The binder covered a mixed surface on its target, the ferrous iron transporter FeoA-like domain-containing protein from Verrucomicrobiaceae. The site included a largely hydrophobic helical patch with an aspartate at its edge, neighbouring strands, and a polar loop carrying an arginine.

Target sequence: MSNLALHLERDSALTLSQASTGCDFQIRAVDGPACRQLRDIGFCEQMRVRKLTNGRNMLCTVCGTRLALSKDLADQIQVIPA

Starting antibody Fv: VH: QVQLVQSGPEVKKPGTSMKISCKASGFPITELSIQWVRQARGQRLEWIGWIETGSDETNYAQKFQERVTITRDMSTSTAYMELSSLRSEDTAVYYCAAEADPLYDQDYWGQGTLVTVSS VL: DIQMTQSPSSLSASVGDRVTITCRASQSVLSSINWYQQKPGRAPKLLIYANSKLESGVPSRFSGSGSGTDFTLTISSLQPEDFATYYCQQVLSFPMTFGQGTKLEIK

Here is the predicted structure of the unmutated complex.
Amino acid sequence: MSNLALHLERDSALTLSQASTGCDFQIRAVDGPACRQLRDIGFCEQMRVRKLTNGRNMLCTVCGTRLALSKDLADQIQVIPA
Amino acid sequence: QVQLVQSGPEVKKPGTSMKISCKASGFPITELSIQWVRQARGQRLEWIGWIETGSDETNYAQKFQERVTITRDMSTSTAYMELSSLRSEDTAVYYCAAEADPLYDQDYWGQGTLVTVSS
Amino acid sequence: DIQMTQSPSSLSASVGDRVTITCRASQSVLSSINWYQQKPGRAPKLLIYANSKLESGVPSRFSGSGSGTDFTLTISSLQPEDFATYYCQQVLSFPMTFGQGTKLEIK
């Protein structure tokens, strides 16, 4: 049996860059060159995140804090609807 | 073409308030995040506050928290910054600046508004 | 609040020189740094965002590098129009503070 069904479940995850503003999401994974630093400032697996703006700097709330992430940083964060 | 046009210069007495407008044209204001920055003569740029125009959420530097209000009027595509209890050290050029949609990534600055606070 | 400290406060250089300006954050800002150029009587102009990405229309002689707390703006071959004041700004968290500026003057 193929693992295609498992890959499709993971492939339905969005990056934070792709996420809709005004909606709550749960962080599923943080992968990329800044992953340690992103976790250090509150972007950890299972945490809730809400994206407030699209733009060069994507404003988000996480752990009660507002942080702005560039597209490159936001692309390293995978989310699923909360 | 996106433009931010600010209201004209003001001369104010200490203890009064001033309110600067920042009108956006060429782009819906709802897609802008707007920061407000000031610069006294010969001094550094100083961040005052920010508004996300779609949600009407704001954040202010602690120094200004008790005196500043940033608002927007979507029907006129205009953001406003009001500073109360003016002092002589509030004399500066005040700027609004906006980011547009990431696909057309441009940073836009208003022309600046000189506010002079003197007795 | 995150403090941004620029170095040097001013420098003199000749056309054709390679110029570097540094910016240090009091805590990590990852790659969330903007660089601006400001000429007297004008609004600031964005040169570099996200540490290393050039704003549209900015000449390739401008570059940004660094990460975390230490950042550098480089002008590879100084041109007459580059004499101005340069500011860094961290854009990770509120308040989005600026450095004190670096004035670049003709030698």

Structures and outcomes alike came from computational prediction, with no experiment to confirm them. Numbering runs sequentially along each chain rather than following an antibody scheme. Binder residues are marked VH or VL, and unmarked residues belong to the target. Each candidate was built from and compared with the best design so far, called the reference.

## Candidate 1

VH E99K and P102G, with VL L30P and A50L, underperformed the starting design by a wide margin in silico. VH Glu99 had hydrogen-bonded to Asn57 and to the backbone of Arg56 and Asn57. Lysine made no lasting contact, plausibly because it cannot accept those bonds and brings positive charge toward an arginine. VH Gly102 only grazed Asn54 and Gly55, where proline had packed, and VL Pro30 lost Leu38 and Ile41. New packing from VL Leu50 against Arg56 and Ser70 did not rescue the set.

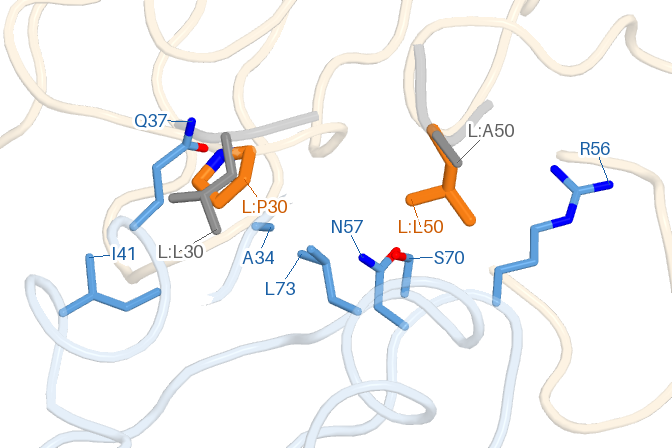
VL L30P and A50L near target Gln37, Ile41, Arg56, Ser70 and Leu73, with old side chains gray, new ones orange and target residues blue. Each close-up shows one of several predicted models, with close polar atoms joined by dashes; the description keeps to bonds found in a majority of the models.

## Candidate 2

The calculation strongly disfavored VH E57N and Q106R combined with VL K53F and L92N. No reliable binding arrangement emerged, so only the old contacts offered clues. The set removed the charges pairing VH Glu57 with Arg66 and VL Lys53 with Asp72, along with the VL leucine that lay against Ile41 and Leu67. It also put an arginine at a position near Arg56. Any of these could have contributed.

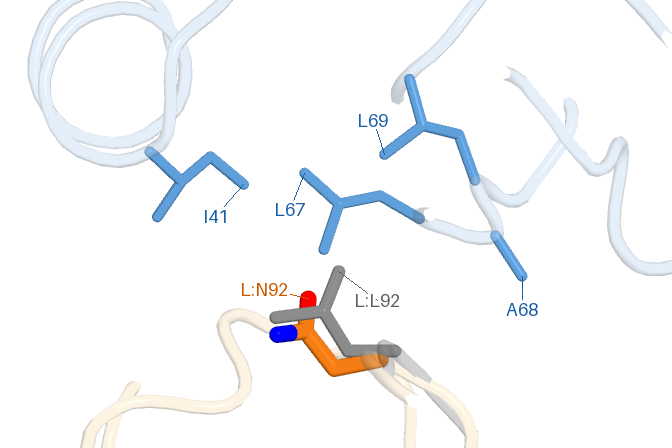
VL L92N laid onto the earlier design's pose, beside target Ile41, Leu67 and Ala68.

## Candidate 3

Pairing VH T58W with VL S32V gave a design that badly underperformed in silico. VH Thr58 had only brushed Arg66, as VL Ser32 had Ala68 and Leu73, yet the variant could not be placed with confidence. Larger side chains may have been hard to accommodate, though neither was tested alone.

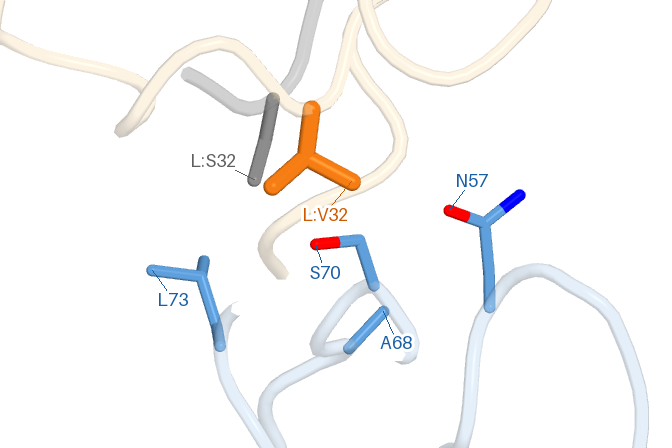
VL S32V with target Asn57, Ala68, Ser70 and Leu73.

## Candidate 4

VH S33T plus VL L30Y was heavily disfavored by the calculation, and the modelled complex became uncertain. VH Ser33 had been marginal to Thr53, whereas VL Leu30 had nestled among Gln37, Leu38, Ile41 and Leu73. A poor fit of the aromatic ring on this helical patch was a reasonable suspicion, but the threonine could not be cleared.

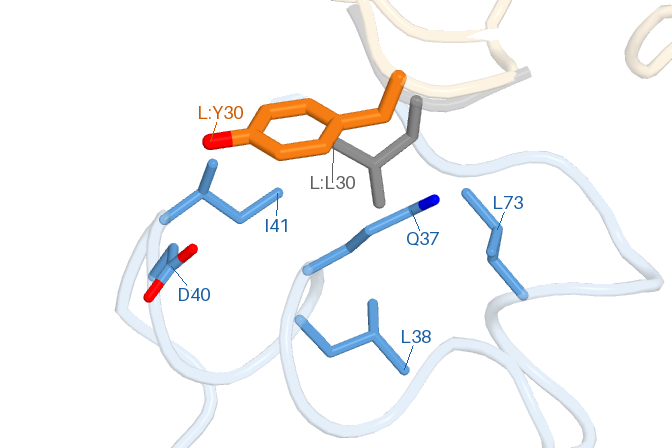
VL L30Y among target Gln37, Leu38, Ile41 and Leu73.

## Candidate 5

With VH D105L and VL S32L, the design greatly underperformed in silico and had no dependable pose. VH Asp105 had held Arg56 through a salt bridge and a backbone hydrogen bond, and leucine cannot supply the charge. The other substitution again replaced the small polar serine beside Ala68 and Leu73, so the blame could not be divided.

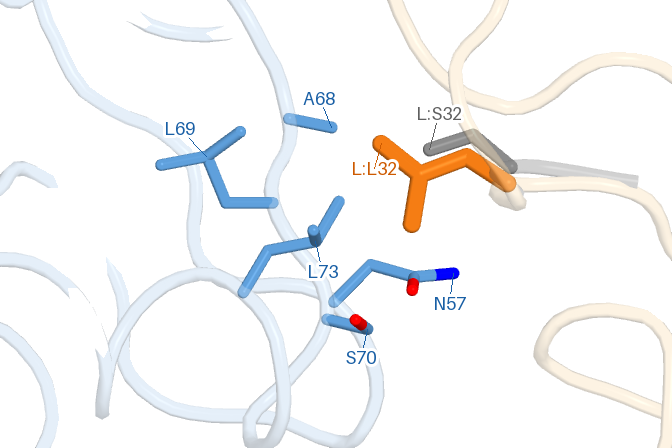
VL S32L near target Asn57, Ala68 and Leu73.

## Candidate 6

On its own, VL L92R was strongly disfavored by the calculation. The leucine had packed against Ile41 and Leu67 while its backbone hydrogen-bonded to that of Ala68. With arginine, the prediction no longer settled on a trustworthy complex. A long, charged side chain probably suited this hydrophobic spot poorly and may have disturbed the backbone pairing too.

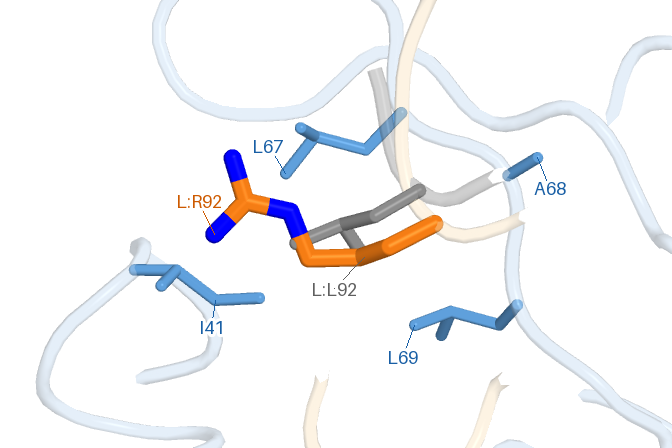
VL L92R beside target Ile41, Leu67, Ala68 and Leu69.

## Candidate 7

VL K53I together with VL F94G underperformed severely in silico. Isoleucine gave up the salt bridge to Asp72, and glycine removed the ring that had rested on Leu59 and Arg66. Neither kept a stable contact, and VH Glu99 also lost its hydrogen bond to Asn57. The cost could have come from the lost charge pair, the lost packing or both.

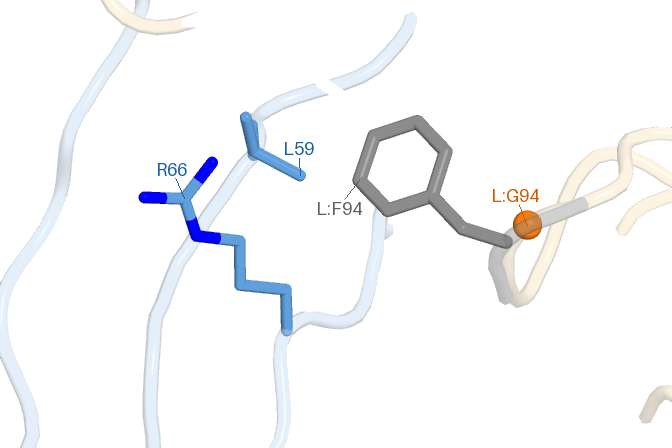
VL F94G with target Leu59 and Arg66.

## Candidate 8

The combination of VH P102A with VL Y49S, V91I and L92I was sharply disfavored by the calculation. VL Ile91 still packed against Asn57, and VL Ile92 kept Ile41 and the Ala68 backbone bond but lost Leu67. VH Ala102 left Asn54 and Gly55 without its support, while VL Ser49 scarcely reached Arg56, on which the tyrosine had lain.

The surrounding network also shifted. VH Asp105 lost its bonds to Arg56, and VH Glu99 lost its bond to the Asn57 backbone. Arg56 gained a salt bridge with VH Glu99 and a backbone hydrogen bond with VH Gln106, apparently too little to compensate.

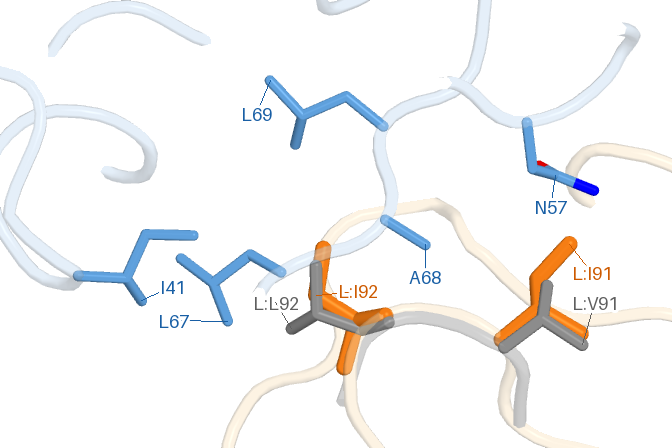
VL L92I and V91I near target Ile41, Asn57, Leu67 and Ala68.

## Candidate 9

The single substitution VH D107E outperformed the starting design in silico and was carried forward as the reference. Both aspartate and glutamate made only glancing contact with Arg56, so the contacts did not explain the gain. The longer acid might have placed its charge more favorably near the arginine.

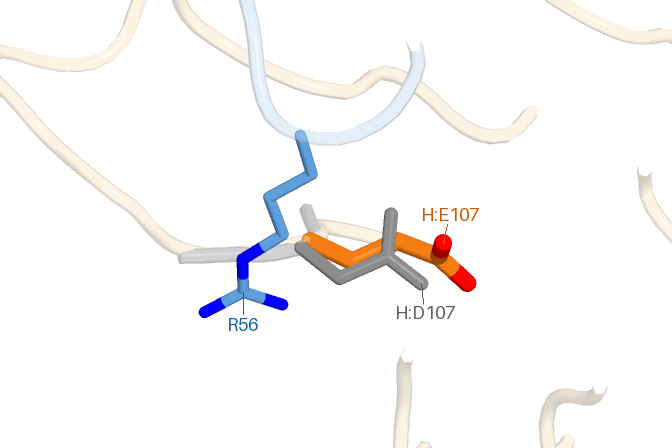
VH D107E beside target Arg56.

## Candidate 10

VH T58Q and D105P, joined by VL S32Y and V91K, fell far short of the new reference in silico, leaving no credible placement on the target. Proline removed the acid that had paired with Arg56 and would constrain the loop's backbone. Lysine introduced positive charge where VL Val91 had packed against Asn57, next to that same arginine. The other substitutions altered light contacts with Arg66, Ala68 and Leu73, and no single cause could be isolated.

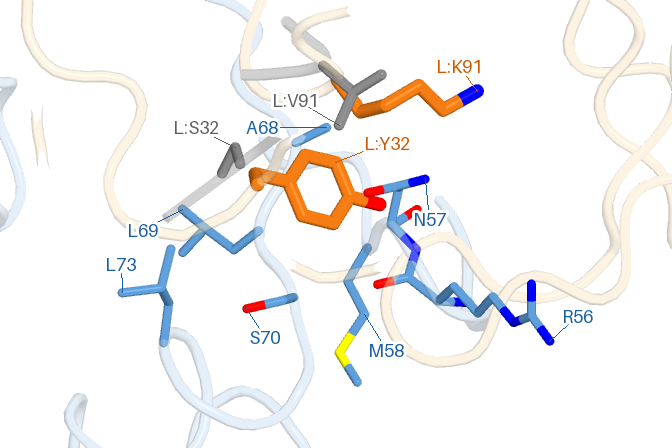
VL S32Y and V91K laid onto the earlier design's pose, near target Arg56, Asn57, Ala68 and Leu73.

## Candidate 11

VL S32A with VL S93D was strongly disfavored by the calculation. Alanine lost the serine's faint contact with Ala68 and Leu73. VL Asp93 pressed against Leu67, where serine had only skimmed Arg66 and Leu67. A carboxylate against a hydrophobic residue may have been costly to desolvate. Alternatively, the VL Ser32 hydroxyl may have mattered more than its contacts suggested.

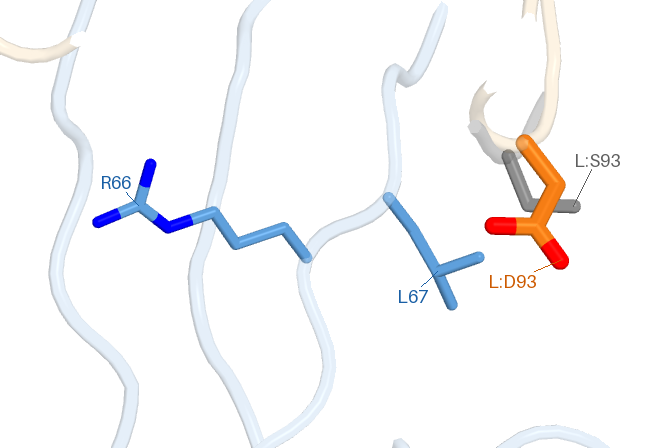
VL S93D next to target Arg66 and Leu67.

## Candidate 12

VH E52D with VL L30I was favored by the calculation, and both entered the reference. The shorter VH Asp52 kept Thr53 but released Leu59, against which VH Trp50 now packed. VL Ile30 retained Gln37, Leu38 and Leu73 while losing Ile41. Shortening the acid may have let tryptophan provide a better hydrophobic partner for Leu59, although the isoleucine's shape could equally have helped.

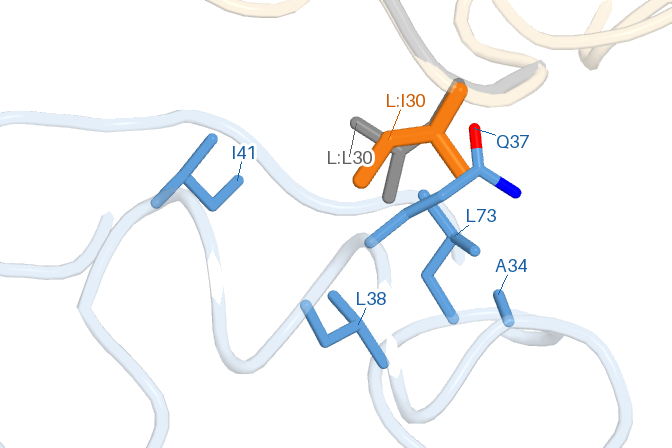
VL L30I among target Gln37, Leu38, Ile41 and Leu73.

## Candidate 13

A design adding VH T53I and T58I and VL K53R and M96F outperformed the reference in silico and replaced it, with all four retained. VL Arg53 preserved the salt bridge to Asp72, and VL Phe96 packed against Ala68, which methionine had hardly reached. VH Ile53 made no consistent contact and VH Ile58 remained peripheral to Arg66, like the threonines before them.

Nearby, VH Glu57 gained packing against target Thr53 and Leu59, and VH Asn59 gained a hydrogen bond to Arg66. The set may have seated this VH loop more closely while filling space over Ala68, but no substitution could be credited individually.

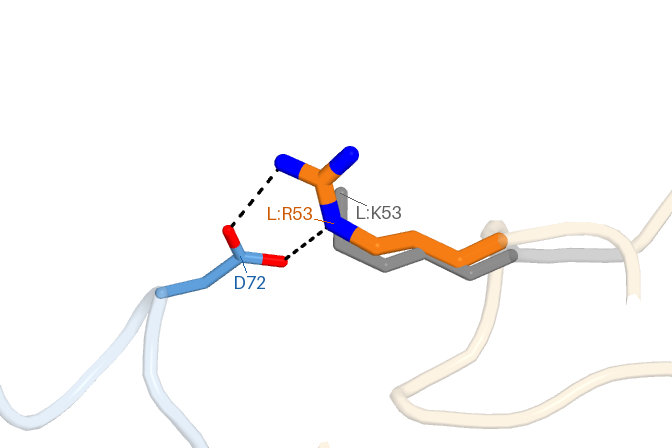
VL K53R with target Asp72.

## Candidate 14

VH P102N performed about level with the reference in silico and was not kept. Although the proline had touched the target loop in the starting design, it had no persistent contact by this stage. Asparagine made none either, consistent with the neutral result.

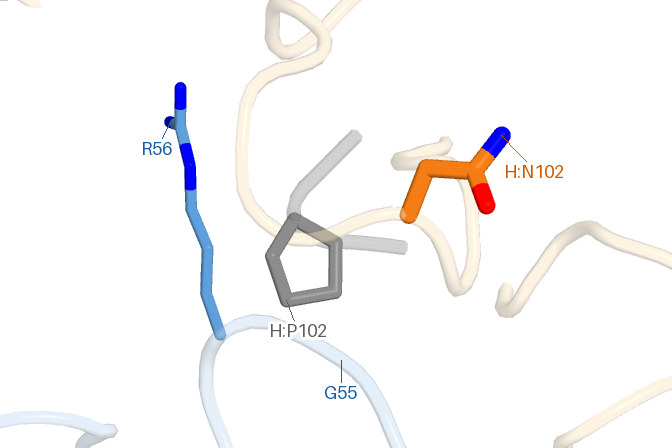
VH P102N near target Gly55 and Arg56.

## Candidate 15

VH A100D was neither favored nor disfavored by the calculation, so the reference stood. Alanine had just grazed Arg56, and aspartate formed no steady interaction. Simply adding an acid near that arginine did not produce a salt bridge.

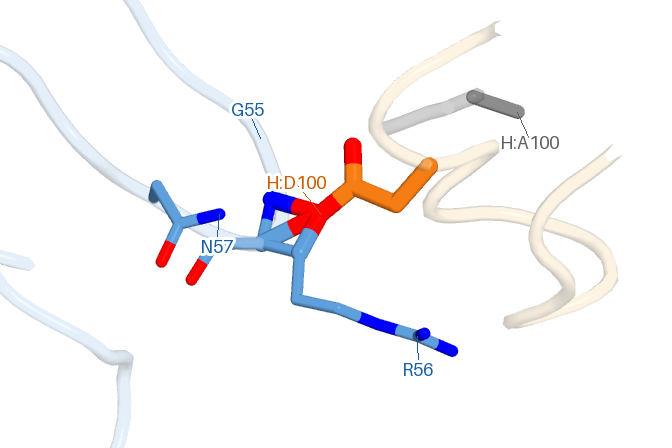
VH A100D near target Gly55, Arg56 and Asn57.

## Candidate 16

VH D101Y alongside VL S32A, A50E and L92V underperformed by a large margin in silico. VH Tyr101 gained packing against Gly55 and Arg56. VL Glu50 reached Ser70 and Asp72, but this brought negative charges together, probably unfavorably. VL Val92 kept the Ala68 backbone bond while losing Ile41, and VL Ala32 again lost the serine's light contacts. Repulsion and lost packing were both plausible causes.

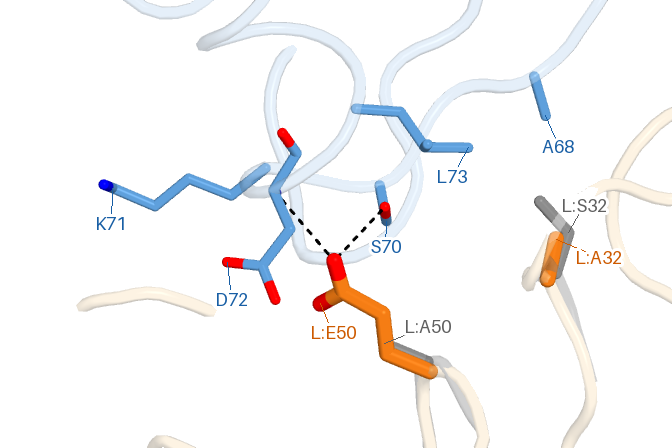
VL A50E and S32A beside target Ala68, Ser70, Asp72 and Leu73.

## Candidate 17

VL I30W alone was heavily disfavored by the calculation. Tryptophan kept Gln37, Leu38 and Leu73 and even regained Ile41, while VH Glu57 shifted its packing from target Thr53 to Leu52. The local contacts did not account for so large a drop. The distant shift suggested that the bulky ring had nudged the whole Fv out of its preferred position.

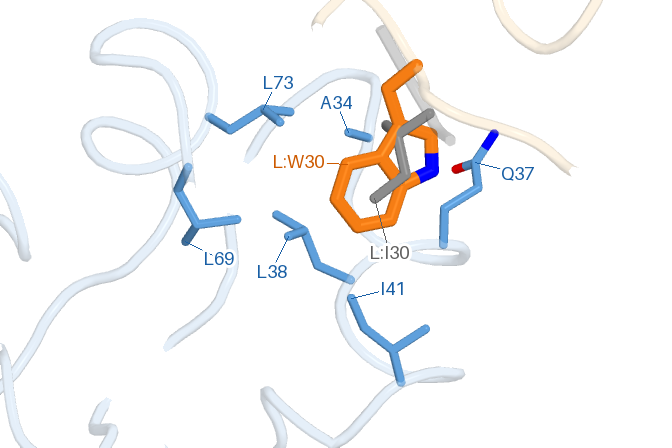
VL I30W among target Gln37, Leu38, Ile41 and Leu73.

## The resulting design

Candidate 13 was the best overall and far outperformed the start in silico. It carried VH E52D, T53I, T58I and D107E, with VL L30I, K53R and M96F.

Final sequences: VH: QVQLVQSGPEVKKPGTSMKISCKASGFPITELSIQWVRQARGQRLEWIGWIDIGSDEINYAQKFQERVTITRDMSTSTAYMELSSLRSEDTAVYYCAAEADPLYDQEYWGQGTLVTVSS VL: DIQMTQSPSSLSASVGDRVTITCRASQSVISSINWYQQKPGRAPKLLIYANSRLESGVPSRFSGSGSGTDFTLTISSLQPEDFATYYCQQVLSFPFTFGQGTKLEIK

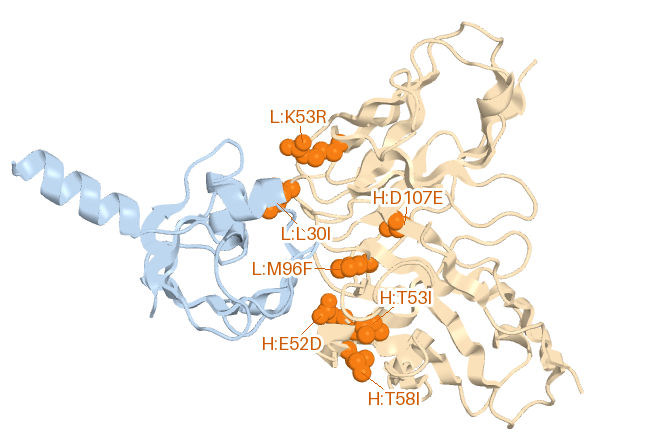
The whole final complex, with the target pale blue, the binder pale orange and side chains that differ from the start as orange spheres.

## What this target wanted

The predictions favored complementary charges at the polar parts of the site. Arg56 was held by the acids VH Asp105 and VL Glu55, with VH Glu99 bonding to its backbone and VL Tyr49 lying against it. At the fringe, VH position 107 did better with glutamate than aspartate. Arg66 paired with VH Glu57 and Asn59, while Asp72 took a lysine or arginine at VL position 53.

On the hydrophobic surface, the favored designs had isoleucine or leucine at VL position 30, VL Leu92 against Ile41 with its backbone bonded to Ala68, and aromatic rings over the strands: VH Trp50 and VL Phe94 on Leu59, and VL Phe96 on Ala68. Compact VH Asp52 and VL Val91 met target Thr53 and Asn57, respectively.

The clearest things to avoid were tryptophan at VL position 30 and arginine at VL position 92, each disfavored alone. Combined substitutions also argued, less directly, against removing the acids that held Arg56, placing an acid beside Asp72, or replacing VL Ser32, which every favored design retained.